Engineer: The target is a protein-disulfide reductase from Rhabditida, possibly a single domain of it: MSELLAGVKLMDQDLEPVDPEVLKGKVVGLYFSAGWCPPCRQFTPKLKRFYEEIKKTHPEFEVIFVSRDKESQDLNEYFAEHMGSWLAIPFGEPKIQELLAQYEVKTIPSMRIIKPNGDVVVQDARTEIQEKGSDPEALWEEWLAFYE

The starting nanobody, numbered sequentially along its chain, is: QVQLQESGGGLVQAGGSLRLSCAASGRTSELRAMGWFRQAPGKEREFVAAISLNYDYTKYVDSVKGRFTISRDNSKNTVYLEMNSLKPEDTAVYYCGAAKRFRPRGITPESINYWGQGTQVTVSS

Modelled complex:
């Protein structure tokens, strides 16, 4: 788990707290998104399908929703009602702005894949999933070629 | 054990307003959500609105969006349903419900652990 994710507050799809220790040893997709964003709403179902397939054979994959929603209700609604069974950083957490700054996120939807040590494996996972996500295992194997 | 006490029902003309209240007592610390369901004669009890007691999250059935507002007091032991622009179709017995688990994707009568006795709302044309 990268130092940037150390001590991060997390919640699951039922909005219940999750111990960040669950990220230990995981390959993490940081998903920058928001409920007000039409391209995000179009992409999220594709990410959900990809995630569900990959988790069947690669339980080390996890996704964290990093929200650009402007109000707590909007974040919680988008996450709980429209996303997959992954994790989110709760509204108001300073980690949200830290991650946006660290990875220089200028547009959404955006997604980065990071190693357990925090190094970026895939800079533009959103495009990769959109173009190649119909064959999830092949795409995962491409990503693992960088995971050395 | 949790007890729920509804109040605020009554008869109102179409276009009018009512405010329902539900006070929870007993072991309320175990509750995660509260909400309102309604049941018209001959119909199944249907979801109206819910509010999380732990997070900023409310949900409404589509037919009441923009007309009904669910809220809670600072103690989180009382929830309210403000009903505006009432229609004859809103006529029903309104039940307060409380849940020990909040499942935003599955708010059904079966997910409710505690029910109030109900309060009648009648909207005349």
């Amino acid at each position: 788990m990268s130092e940037l994710l150390a001590g991060v507050k997390l919640m699951d799809q039922d909005l219940e707290p999750v111990d960040p220790e669950v990220l230990k040893g995981k390959v993490v997709g940081l998903y920058f998104s928001a409920g007000w964003c039409p391209p995000c709403r179009q992409f999220t179902p594709k990410l959900k399908r990809f995630y569900e397939e990959i988790k069947k054979t690669h339980p080390e994959f996890e996704v964290i929703f990093v929200s650009r929603d402007k109000e707590s209700q909007d974040l919680n609604e988008y996450f709980a009602e429209h996303m997959g069974s992954w994790l989110a950083i709760p509204f108001g957490e300073p980690k949200i702005q830290e991650l946006l700054a660290q990875y220089e996120v200028k547009t959404i939807p955006s997604m980065r894949i990071i190693k357990p040590n925090g190094d970026v494996v895939v800079q533009d996972a959103r495009t990769e999933i959109q173009e190649k996500g119909s064959d999830p295992e092949a795409l995962w194997e491409e990503w693992l070629a960088f995971y050395e | 054990q949790v007890q729920l006490q509804e109040s605020g029902g009554g008869l109102v003309q179409a276009g009018g307003s009512l405010r329902l209240s539900c006070a929870a007592s007993g072991r309320t610390s175990e509750l995660r959500a509260m909400g309102w369901f309604r049941q018209a004669p001959g119909k199944e009890r249907e979801f109206v609105a819910a509010i999380s007691l732990n997070y900023d999250y409310t949900k409404y059935v589509d037919s009441v969006k923009g007309r009904f507002t669910i809220s809670r007091d600072n103690s989180k032991n009382t929830v309210y349903l403000e009903m505006n622009s009432l229609k004859p179709e809103d006529t029903a017995v309104y039940y307060c419900g409380a849940a020990k688990r909040f499942r935003p994707r599955g708010i059904t009568p079966e997910s409710i652990n505690y029910w109030g006795q109900g309060t009648q709302v009648t909207v005349s044309s």

Analyst: Every structure and binding effect we discuss is computed, and none is measured.

Engineer: What does G106E do in the binder's CDR3?

Analyst: Predicted affinity increases, so this mutant becomes the working design. Neither the glycine nor the glutamate holds a steady contact with the target, but the binder's neighboring R105 changes partners. It gains a salt bridge with target D14 and a hydrogen bond to the Q13 backbone, loses one to the M83 backbone, and no longer sits near the like charge of K48. Replacing a flexible glycine may settle the loop in a better position.

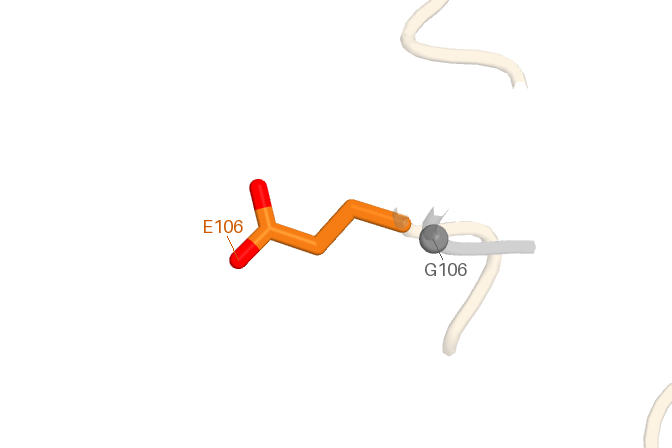
G106E, with the old residue in gray and the new in orange; no target residue, shown blue in these close-ups, is near enough to appear. Only one of the repeated predictions is pictured each time, with dashes for its possible hydrogen bonds; some don't hold up in repeat predictions, and the text doesn't count them.

Engineer: How does D56L fare in CDR2?

Analyst: It scores far below the working design. Like aspartate, leucine rests against target S72 and bonds to N76 through its backbone. The losses lie elsewhere: binder Y57 drops its backbone hydrogen bond to target Q73, and binder R105 gives up its new bonds and returns toward K48. The mutation seems to disturb the wider fit.

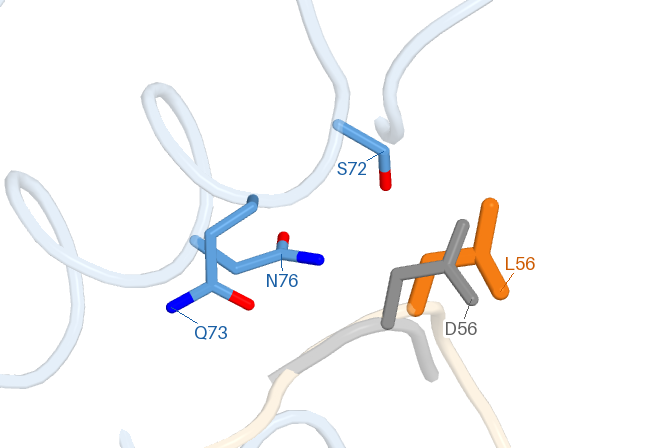
D56L beside target S72, Q73 and N76.

Engineer: And T58N, in the same loop?

Analyst: Predicted affinity decreases. The backbone hydrogen bond to target Q73 survives, and binder D56 even gains packing against Q73, so the contacts don't explain the drop.

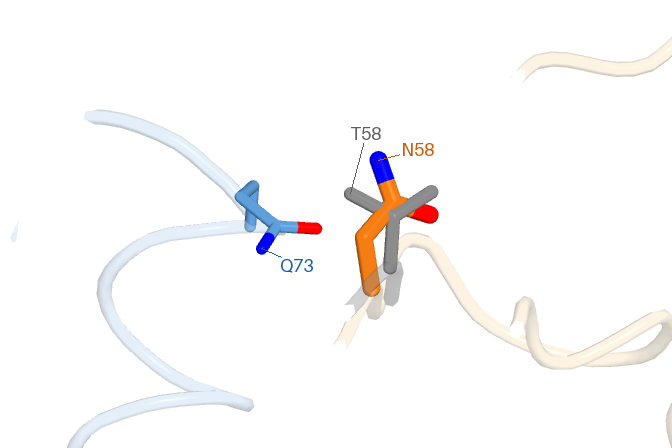
T58N with target Q73.

Engineer: What happens with P104A in CDR3?

Analyst: There is a large decrease in predicted affinity, and the mutant has no reliable bound pose. Proline sits against A80 on the target's helix. Its ring also restricts the backbone, so alanine probably sacrifices both packing and loop shape.

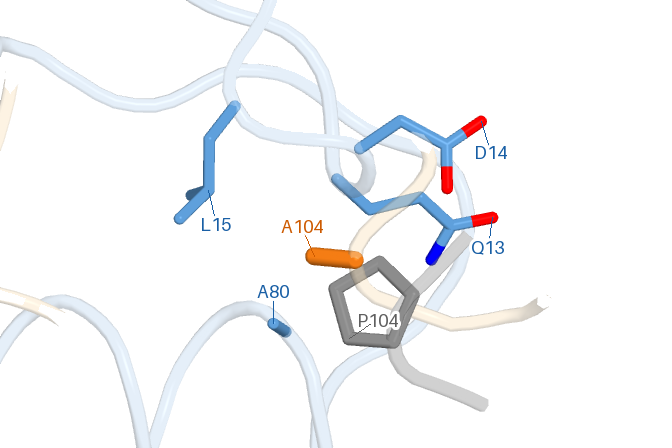
P104A near target Q13, D14, L15 and A80.

Engineer: What about its neighbor, with R105Y?

Analyst: That scores far below the working design, with no dependable placement on the target. Arginine packs against and hydrogen-bonds to target Q13, bonds to the backbones of Q13 and A80, and pairs with D14. Tyrosine lacks the charge and the multiple hydrogen-bond donors that this network appears to need.

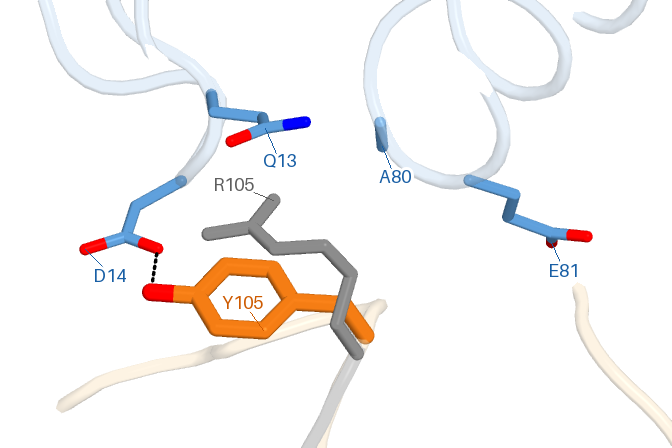
R105Y among target Q13, D14, A80 and E81.

Engineer: How does Y57W do in CDR2?

Analyst: Predicted affinity decreases sharply, and the binding pose becomes uncertain. Tyrosine lies against target L15, N76, E77 and E81, hydrogen-bonds to E81, and reaches Q73 through its backbone. Tryptophan is still aromatic, but it is bulkier and has no hydroxyl, which may spoil a close fit.

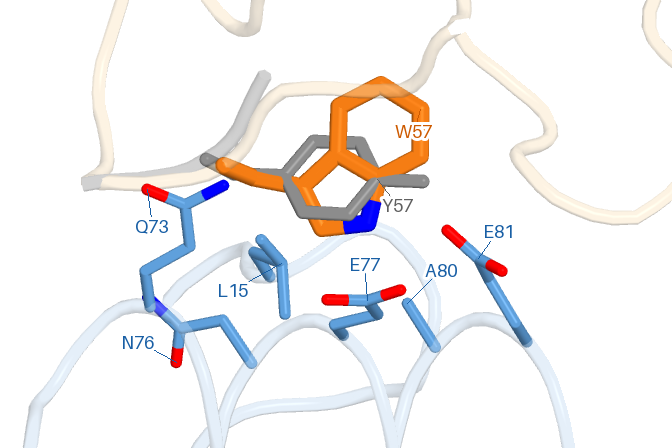
Y57W with target L15, Q73, N76, E77, A80 and E81.

Engineer: Returning to position 56, what does D56Y give?

Analyst: It scores above the working design and replaces it, keeping G106E. Tyrosine packs against target Q73, where aspartate touched S72, and retains the backbone bond to N76. Binder Y55 also gains packing on target P17 and P90. These gains apparently outweigh the loss of binder Y57's backbone bond to Q73, K59's packing on target E81 and R103's on target D14. Given the leucine result, ring shape probably matters more than simply removing the charge.

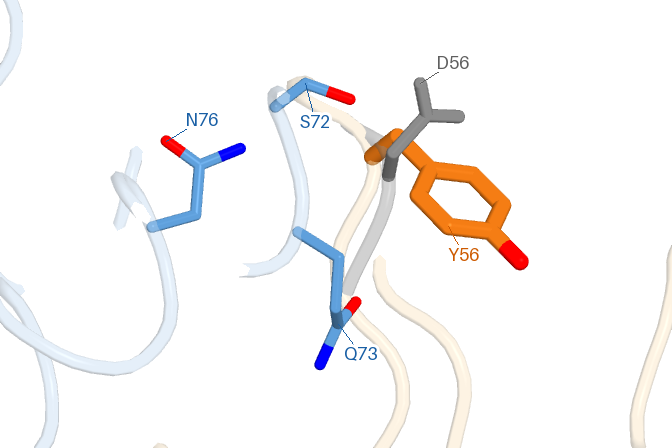
D56Y next to target S72, Q73 and N76.

Engineer: On that background, what about T58V?

Analyst: Predicted affinity is essentially unchanged, so threonine stays. Valine keeps the backbone hydrogen bond to target Q73 but loses a second bond that threonine now makes to it. Both residues branch at the beta carbon and asparagine does not, which suggests that shape counts for more than polarity here.

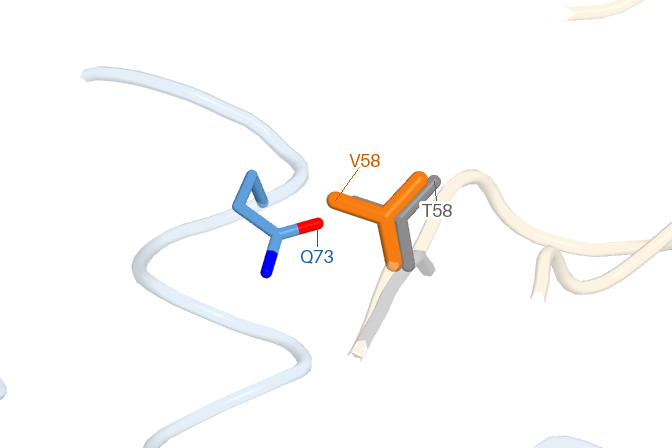
T58V alongside target Q73.

Engineer: What comes of Y57R?

Analyst: The mutant scores far below the working design and finds no convincing pose. Arginine might in principle pair with target E77 or E81, but its flexible chain is probably a poor substitute for a ring lying across those residues, L15 and N76.

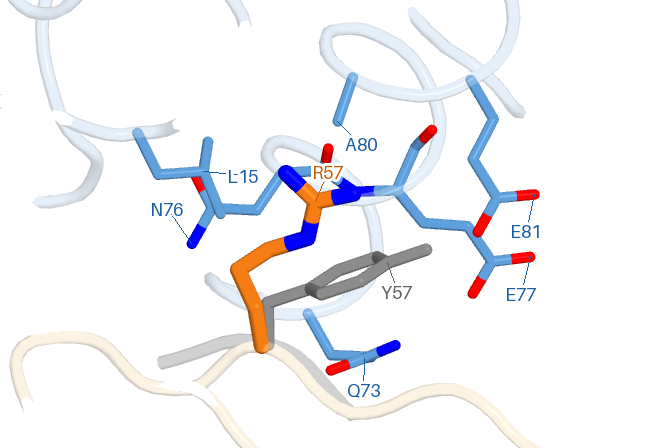
Y57R laid onto the earlier design's pose, with target L15, Q73, N76, E77, A80 and E81.

Engineer: And Y56S?

Analyst: Predicted affinity decreases steeply. Serine preserves the backbone bond to target N76 but loses the packing on Q73. Binder Y55 comes off target P17 and P90, and binder Y57 stops packing on target E81. The ring at 56 seems to support its neighbors too.

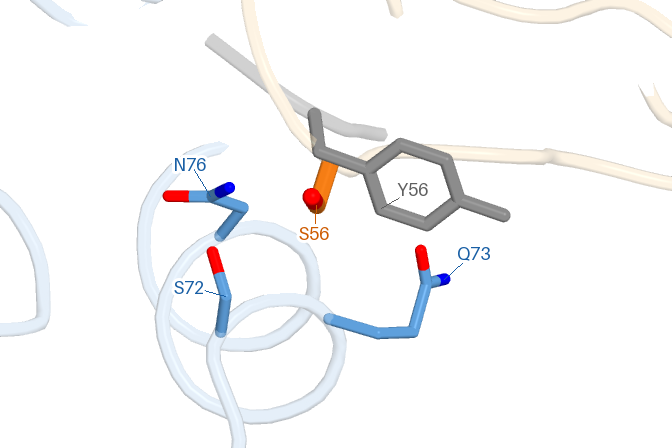
Y56S with target S72, Q73 and N76.

Engineer: Over in CDR3, how does R103Y compare?

Analyst: It scores below the working design. Arginine forms a salt bridge with target D14, which tyrosine only grazes. Binder K59 and P104 pick up packing on target E81 and D14 respectively, but that apparently doesn't repay the lost charge pair.

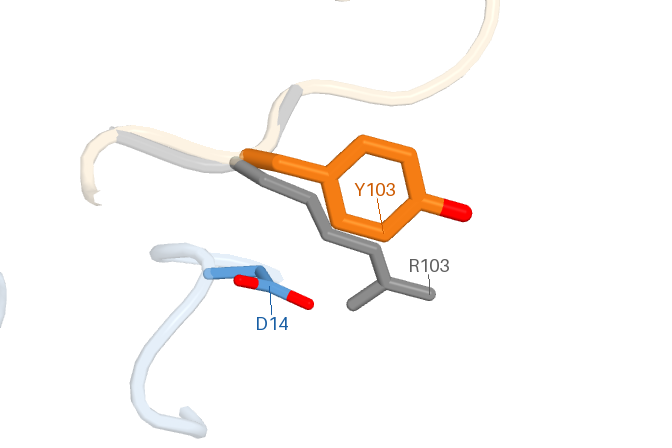
R103Y near target D14.

Engineer: What does Y57L do?

Analyst: It brings a large decrease in predicted affinity, and no trustworthy pose emerges. Leucine is hydrophobic, but it has neither tyrosine's flat face nor a hydroxyl to offer target E81. Together with tryptophan and arginine, it suggests that the site needs tyrosine's particular combination of shape and hydrogen bonding.

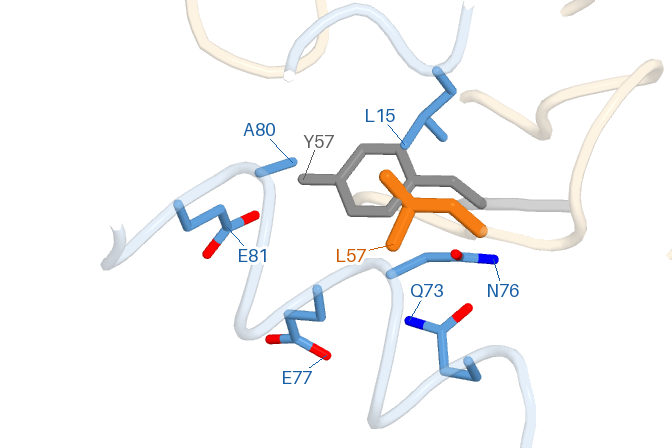
Y57L amid target L15, Q73, N76, E77, A80 and E81.

Engineer: In CDR1, what about R32F?

Analyst: This mutant scores far below the working design, and its position on the target is unresolved. Arginine both packs against target E16 and forms a salt bridge with it. Phenylalanine would leave that carboxylate facing a nonpolar ring, a likely reason for the drop.

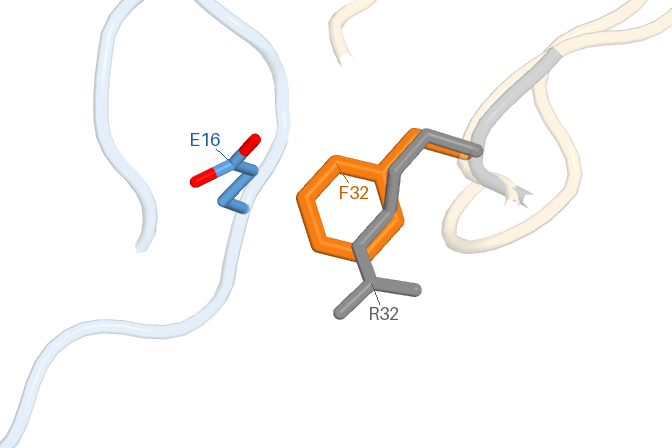
R32F beside target E16.

Engineer: How about K59Y in CDR2?

Analyst: Predicted affinity decreases greatly, again without a reliable pose. Lysine makes only a glancing contact with target E81, too little to explain such a loss. Its charge may help near this acidic helix, or the ring may not fit.

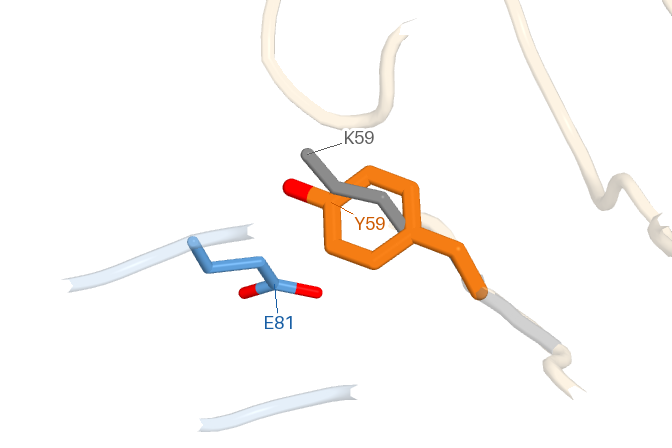
K59Y laid onto the earlier design's pose, with target E81.

Engineer: And N54L, also in CDR2?

Analyst: Predicted affinity increases, and this becomes the working design. Asparagine only brushes target L15, E16 and P17, whereas leucine packs against P17, a natural partner for a nonpolar side chain. Along the loop, binder Y56 gains a backbone bond to target S72, Y57 packs on target Q73, and K59 forms a salt bridge with target E81. The whole loop may be better seated.

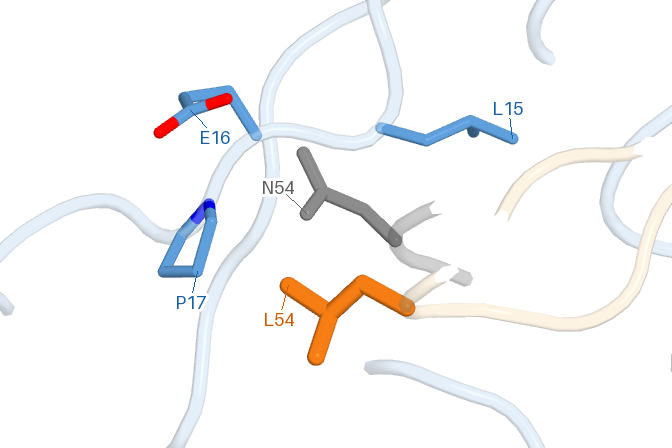
N54L with target L15, E16 and P17.

Engineer: Which design is best overall?

Analyst: The one carrying N54L, D56Y and G106E. It scores far above the start, and its interface is predicted with confidence. Its sequence is: QVQLQESGGGLVQAGGSLRLSCAASGRTSELRAMGWFRQAPGKEREFVAAISLLYYYTKYVDSVKGRFTISRDNSKNTVYLEMNSLKPEDTAVYYCGAAKRFRPREITPESINYWGQGTQVTVSS

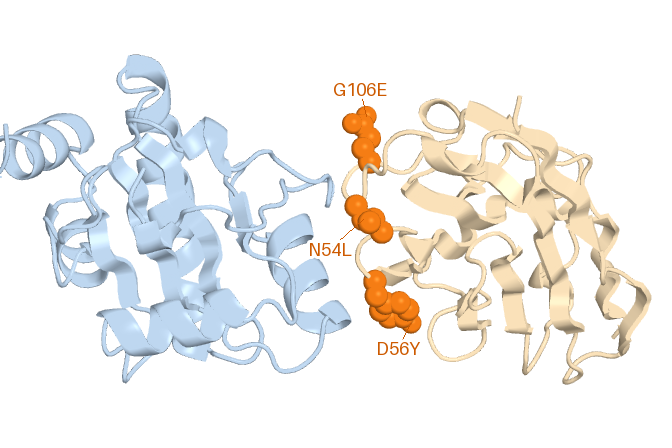
The final complex, with the target in pale blue, the binder in pale orange and side chains that differ from the start as orange spheres.

Engineer: So what does this target want from a binder?

Analyst: The predictions favor positive side chains facing its acidic residues: binder R32 against target E16, R103 against D14 and K59 against E81. Binder R101 also pairs with target D12 and D14, though no mutant tests it. In CDR3, they favor proline at 104 against target A80, arginine at 105 bonding to target Q13 and A80, and glutamate over glycine at 106, probably for loop shape.

In CDR2, they favor leucine at 54 against target P17, tyrosine at 56 against Q73, tyrosine at 57 spanning L15 and the helix, and a beta-branched residue at 58. Binder Y55 and F102, also untested, add packing around target L15. The predictions argue against trading the positive residues for aromatics, replacing Y57 or P104, and putting leucine or serine at 56.